# A helical minibinder on a Hungatella cupin domain protein

The binder covers a surface with two parts: a largely hydrophobic patch on the helices near the target's N-terminus, and a stretch of cupin strands and loops where aromatic, acidic and histidine side chains mix. The target is a cupin domain protein from Hungatella, possibly one domain of a longer chain. The binder has 87 residues and makes most of its contacts through its third helix.

Target sequence: MIGMMLGQIERGQSSPTINTLWKIATGLKIPLSLLLEEQSSEYTIAAAEEQNVILEDNGRMKAYPIFAYDPIRSVESFYITFEPDCKHTSDKHNDGVEEQVFVLHGSLQLVLNGKTIIVTENQAIRFHADIPHEYNNPFADSCTVYDMIFYSKNEK

Starting binder sequence: MSLKEAFRQFRARLYREVRKILKSEGDAELATDVHNAIYVASVKQILRDLGFDDPENLELNSYQKREVLSYGYYHIRKAKRFLERNQ

Folding the sequences together gives this model.
Amino acid sequence: MIGMMLGQIERGQSSPTINTLWKIATGLKIPLSLLLEEQSSEYTIAAAEEQNVILEDNGRMKAYPIFAYDPIRSVESFYITFEPDCKHTSDKHNDGVEEQVFVLHGSLQLVLNGKTIIVTENQAIRFHADIPHEYNNPFADSCTVYDMIFYSKNEK
Amino acid sequence: MSLKEAFRQFRARLYREVRKILKSEGDAELATDVHNAIYVASVKQILRDLGFDDPENLELNSYQKREVLSYGYYHIRKAKRFLERNQ
Repeated sequence: MIGMMLGQIERGQSSPTINTLWKIATGLKIPLSLLLEEQSSEYTIAAAEEQNVILEDNGRMKAYPIFAYDPIRSVESFYITFEPDCKHTSDKHNDGVEEQVFVLHGSLQLVLNGKTIIVTENQAIRFHADIPHEYNNPFADSCTVYDMIFYSKNEK
Repeated sequence: MSLKEAFRQFRARLYREVRKILKSEGDAELATDVHNAIYVASVKQILRDLGFDDPENLELNSYQKREVLSYGYYHIRKAKRFLERNQ
């Protein structure tokens, strides 16, 4: 029974109850966490979920995680909205971190090392995020971006 | 936000999701045990993967706040998918 249930779990063909999985882990003297290991997939679909929003600037900046930090890929990504008058100063990242920001709607004002850069709809900017920078929306329309943060494996 | 406060929020959200999913099992002790096991494993992985070896009271800068909260939400989603598959 236990061997067959584990095989079914591995193939994704069975949905045993958590009580059953607890008994399996206890009987085999293995941590339940080994049964929680995520199976590989050819693709993953993600969405901006309101319950996961990260707020800055009194809610004028809303960052929605899309693909969380992944130590294998060393990347994470966010869907971010900036309401008019949003100002957000970011401390510098660790050495070697780069960001790529694609503007999906509106315009973004990036202040990078004191230099003001305007990135408009359908443009992207790649920059060294290990220097101080600001994300601002001084414009009348909201701004929406997809932000990818690339970590250096040697620095993490 | 401190690292301690970020983990307090993570723990509270994880507990709510585990209890919601395991409500049909009718065993509060099981839900607590499952939650604690997932919490400990997740926190160890978050600390290791994000490179935190500082005290819990470390004040997170804006990037660290997004990293910790985002990775915490990933671990909650992972736990939810596992638990929902195995109801």

All structures and binding effects here come from computation rather than measurement. Each variant is built on the best design so far and compared with it, and substitutions always refer to the binder.

## Helix 3 and the cupin strands

S62Y/R85H greatly reduces predicted binding. In the starting design, binder S62 only grazes target E56 and the stretch from H88 to D91, while R85 makes a backbone hydrogen bond to target S15. The variant has no reliable pose. A tyrosine may be too bulky at position 62, but the two effects cannot be separated.

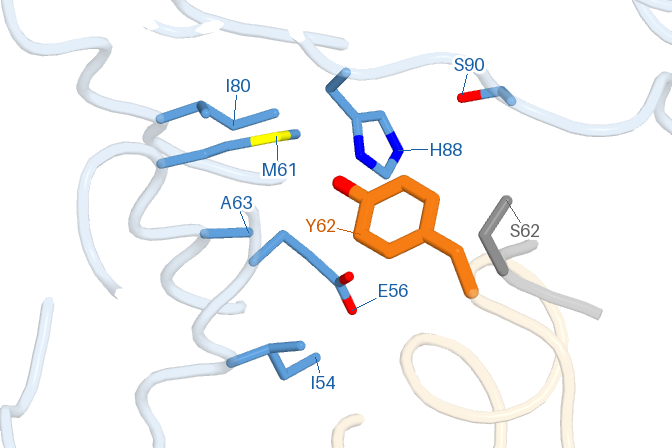
S62Y near target E56, H88 and S90, with the old side chain in gray, the new one in orange and target residues in blue. Each close-up shows one of several predicted models, with close polar atoms joined by dashes; the text follows the consensus of the predictions, so the two can differ.

With D33M/S70I, predicted binding is sharply reduced. Binder D33 originally rests against target W22, and S70 against target P65 and F78. No dependable placement emerges for the variant. Isoleucine might seem suited to those nonpolar neighbors, but its branched side chain may need more room than they leave.

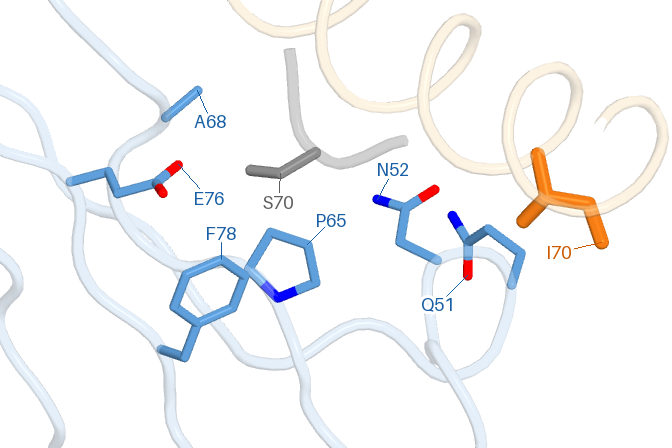
S70I, overlaid on the earlier design's pose, with target P65, A68 and F78.

L30E/Y63H/Y73L also reduces predicted binding by a large margin. Binder L30 lies against target N19 and W22, and Y73 against target N52. Binder Y63 sits among target residues S90 to H93 and hydrogen bonds to E99 and H133. Three contact sites change at once and the pose becomes uncertain, so no single substitution can be blamed.

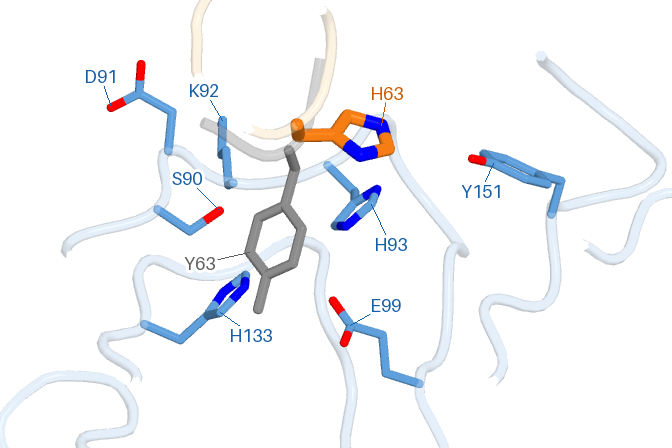
Y63H among target S90, H93, E99 and H133.

On its own, S70G leaves predicted binding much reduced. The binder's serine packs against target P65 and F78, whereas the glycine variant cannot be placed with confidence. Glycine removes the side chain and makes a helix more flexible, and either effect could weaken this part of the interface.

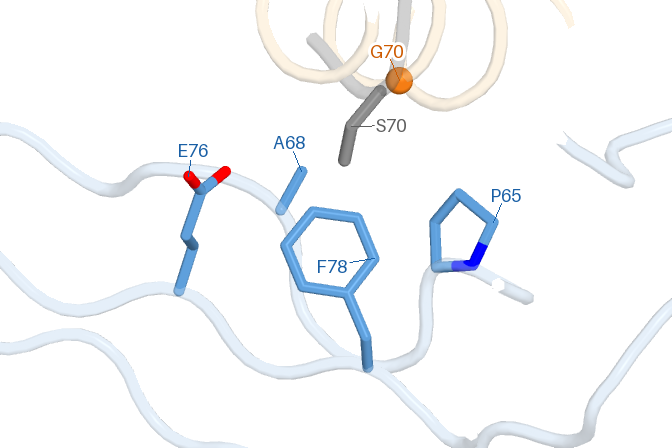
S70G, superimposed on the earlier design's pose, beside target P65 and F78.

Y63G likewise brings a large reduction in predicted binding, with no trustworthy pose. Glycine can replace neither the ring's packing against target S90 to H93 nor its hydrogen bonds to target E99 and H133. As a single substitution, it suggests that filling this polar pocket helps anchor the binder.

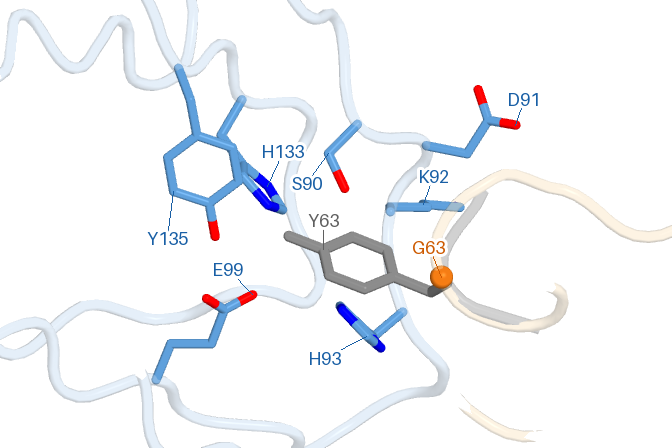
Y63G with target S90, H93, E99 and H133.

For L69F/L83A/R85Y, predicted binding is strongly reduced. Beforehand, binder L69 contacts target I54, L83 contacts target I18, and R85 has its backbone bond to target S15. The variant's placement is unresolved. Crowding at position 69 and lost hydrophobic contact at 83 are both plausible causes.

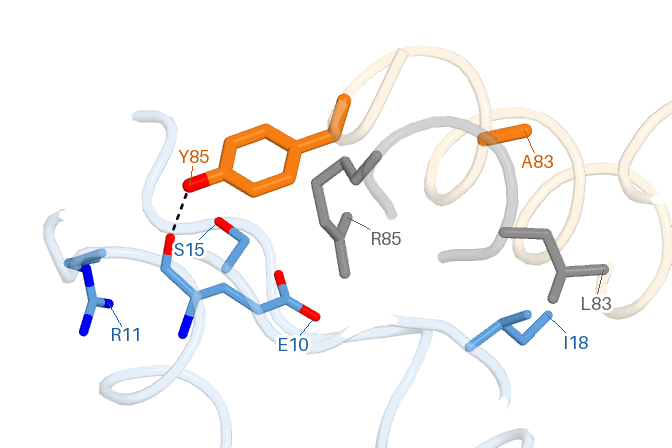
R85Y and L83A near target R11, S15 and I18.

E67M/Y74D greatly improves predicted binding. Binder E67 has a hydrogen bond to target Y151 and a salt bridge to target K156, but it also sits close to the like charge of target E76. M67 gives up those polar bonds and packs against target Y69, E76 and Y151. A neutral, flexible side chain probably suits a site with two aromatic rings and an acid.

Binder D74 keeps the tyrosine's contact with target A68, and its share of the gain is unknown. Elsewhere, binder V34 gains contact with target W22 as D33 loses it, I38 meets target L32, and R77 forms a salt bridge with target E38. Both substitutions are carried forward in the new best design so far.

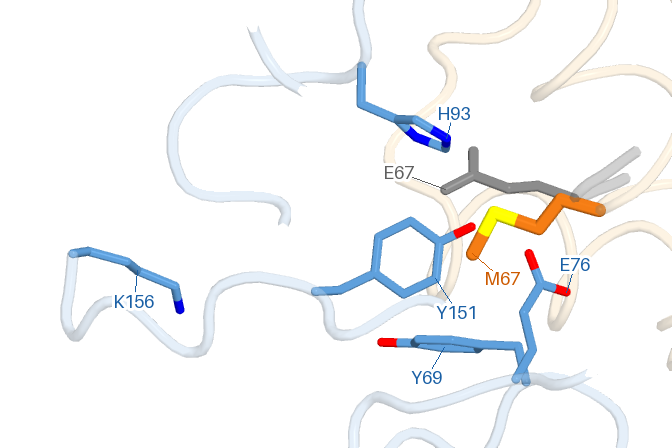
E67M with target Y69, E76, Y151 and K156.

R13E/M67L/S70Q reduces predicted binding severely. Binder R13 hydrogen bonds to target N52 and the backbone of Q51, which a shorter, oppositely charged glutamate is unlikely to reproduce. Leucine also reshapes the side chain beside target Y151, and glutamine adds bulk by target P65 and F78. Without a credible pose, these explanations remain inferences.

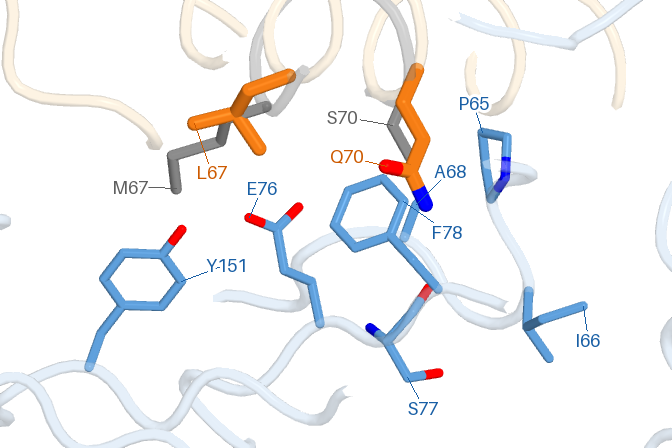
S70Q and M67L, laid onto the earlier design's pose, near target P65, E76, F78 and Y151.

Predicted binding under D33A/R66D is again much reduced, and the binder has no well-defined position. Binder D33 by now only brushes target W22, whereas R66 lies along target I54 and F78. Aspartate lacks arginine's long aliphatic stem and would bring negative charge near target E56. That makes R66D the likelier cause, although it is not tested alone.

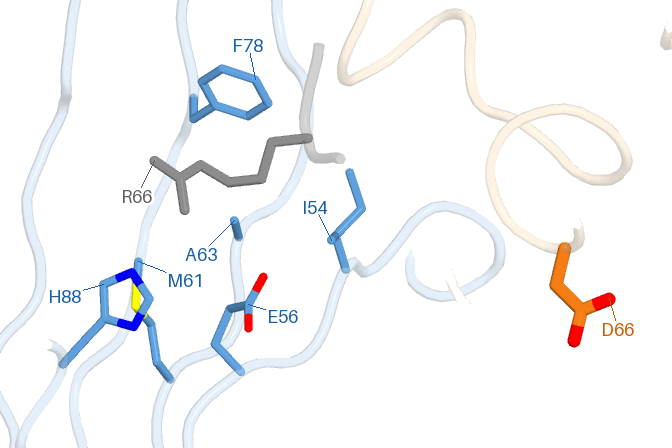
R66D, overlaid on the earlier design's pose, with target I54, E56 and F78.

M67L/S70A/R77K looks conservative, yet predicted binding is heavily reduced. The substitutions touch binder M67's packing against target Y69, E76 and Y151, S70's fit against target P65 and F78, and R77's salt bridge to target E38. The variant yields no reliable pose, and the earlier contacts do not reveal which change matters.

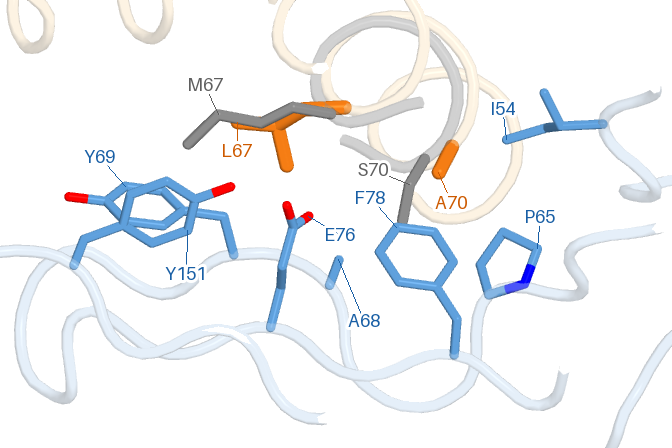
M67L and S70A, superimposed on the earlier design's pose, near target P65, Y69, F78 and Y151.

With S24D/S70G/Y73Q, the reduction in predicted binding is large. This time the complex can be modelled. Binder G70 only skims target I54, P65 and A68, losing serine's packing against P65 and F78. Binder Q73 keeps the contact with target N52 and adds a hydrogen bond to its backbone, Y63 gains target I149, and position 24 has no steady contact before or after. The looser fit at 70 agrees with the result for S70G alone.

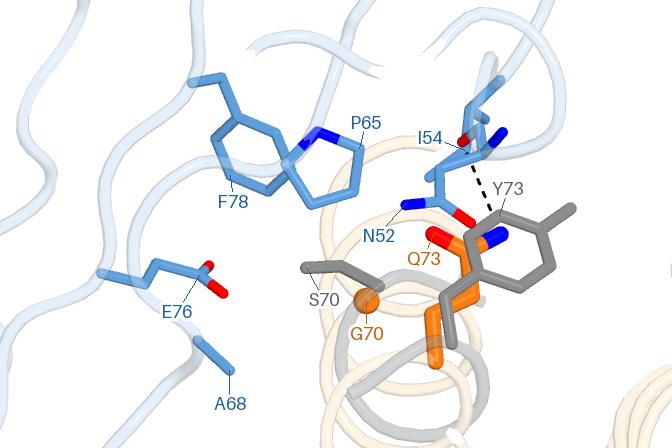
S70G and Y73Q with target N52, I54, P65 and F78.

## Helix 2, the loops and the polar pocket

L30I/L50M/N61A substantially reduces predicted binding. Binder position 30 loses its contact with target N19, and position 50 trades packing on target Y69 for a glancing touch on N94. A61 still meets target D91. The pose shifts, and binder Y63 loses its hydrogen bonds to target E99 and H133, while D49 leaves target P71. New contacts from binder R66 to target H88, and from K78 to target L36 and E37, apparently do not compensate.

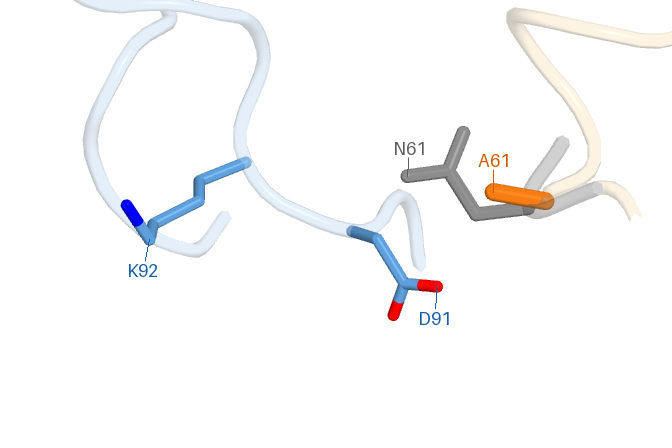
N61A beside target D91 and K92.

R13H/L22V/N86D leaves predicted binding greatly reduced and the pose undetermined. Binder L22 and N86 have only light contacts at this stage, both including target I18. Binder R13 has its hydrogen bonds to target Q51 and N52, which the shorter histidine may be unable to reach. That explanation would also fit R13E, but neither substitution is isolated.

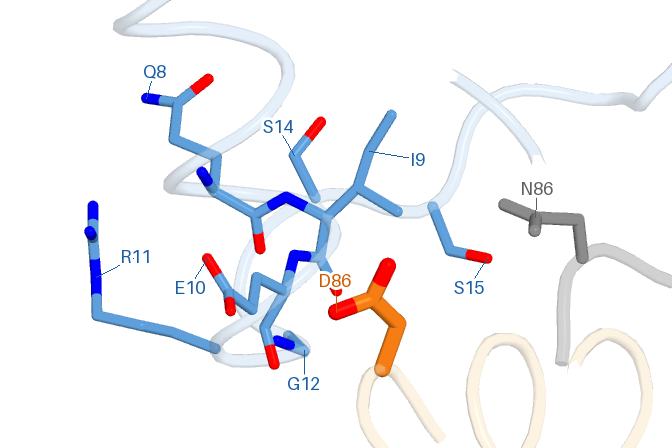
N86D, laid onto the earlier design's pose, near target I9, S14 and S15.

H35F improves predicted binding. Neither histidine nor phenylalanine makes steady contact with the target from this helix 2 position. Elsewhere, binder Y73 gains packing on target I54 and V34 loses target W22. The contacts do not readily explain the gain, though a more hydrophobic ring might steady the binder's own helices. F35 is kept in the best design so far.

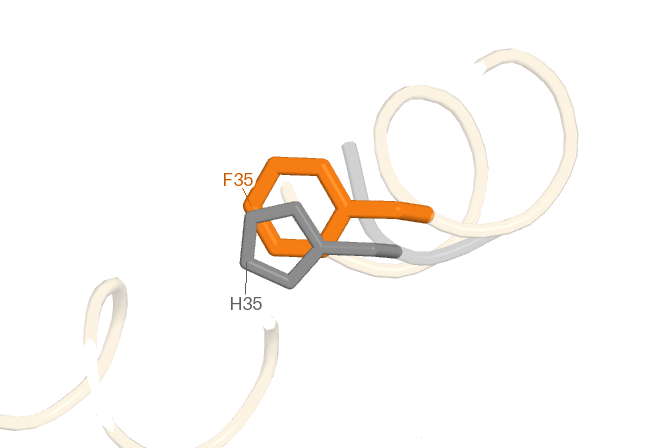
H35F, with no target residue close enough to be drawn.

With L22I/S42Q/Y63H, predicted binding is improved. Binder I22 grazes target I18 as leucine did, and Q42 makes a faint new contact with target S33. Binder H63 loses tyrosine's bond to target E99 and its packing on I149, but keeps the bond to H133. It adds hydrogen bonds to target H93 and the backbone of D91, and packs against S90. Histidine's compact ring, able to donate and accept hydrogen bonds, plausibly suits this pocket.

The pose also shifts. Binder F35 now packs against target L21 and L36, and I46 takes over from L50 on target Y69. Binder D49 leaves target P71, and R13 stops packing on target Q51. Y63H was also part of a much poorer variant, so its value may depend on the other residues, and it cannot take sole credit. All three substitutions are retained.

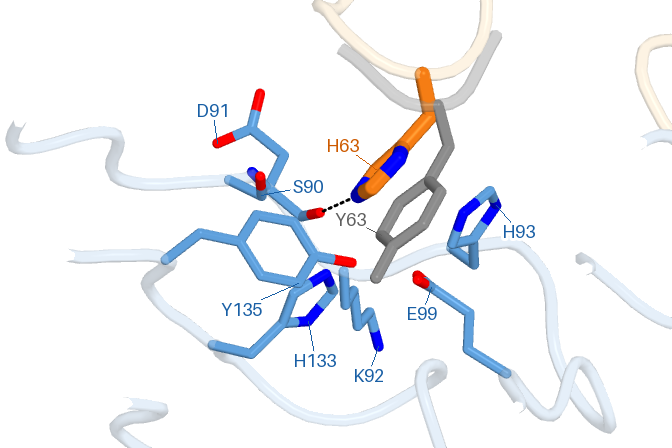
Y63H with target S90, D91, H93 and H133.

## The resulting complex

The best design overall carries L22I/H35F/S42Q/Y63H/E67M/Y74D. Its predicted binding is greatly improved over the start, and its interface is modelled with confidence.

Final binder sequence: MSLKEAFRQFRARLYREVRKIIKSEGDAELATDVFNAIYVAQVKQILRDLGFDDPENLELNSHQKRMVLSYGYDHIRKAKRFLERNQ

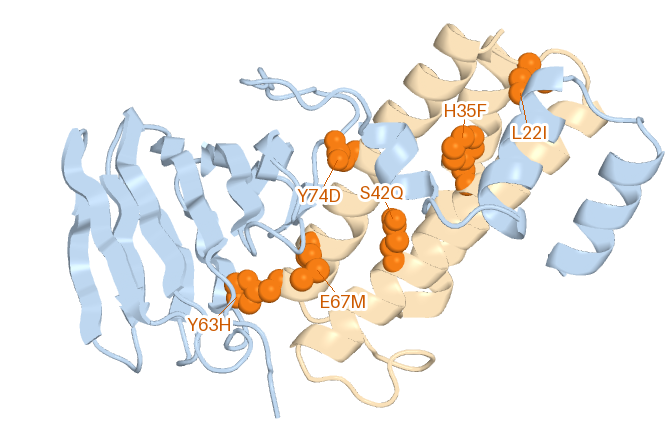
The whole final complex, with the target in pale blue, the binder in pale orange and side chains that differ from the start as orange spheres.

## What this target wants from a binder

The predictions favor an interface centered on helix 3. Binder position 63 needs a hydrogen-bonding ring, histidine or tyrosine, in the pocket by target H93 and H133. Position 70 does best as serine against target P65 and F78, since every variant replacing it fares worse. Between them, methionine at 67 appears to suit target Y69, E76 and Y151, with the caveat that it arrives together with D74.

Around this core, the favored design keeps long basic side chains. Binder K65 and R66 pair with target E56, and R13 hydrogen bonds to target Q51 and N52. Binder L69 and Y73 cover target I54, while L30, V34, F35, I38 and F82 supply hydrophobic contact to the helical patch of target I18, L21, L32 and L36. Phenylalanine at 35 is the only substitution predicted to help on its own.

The clearest thing to avoid is glycine at binder position 63 or 70. On weaker evidence from combined substitutions, the predictions also disfavor bulk at 62 or 70, leucine at 67, loss of arginine at 13, and acidic side chains at 66 or 67, where target E56 and E76 lie close.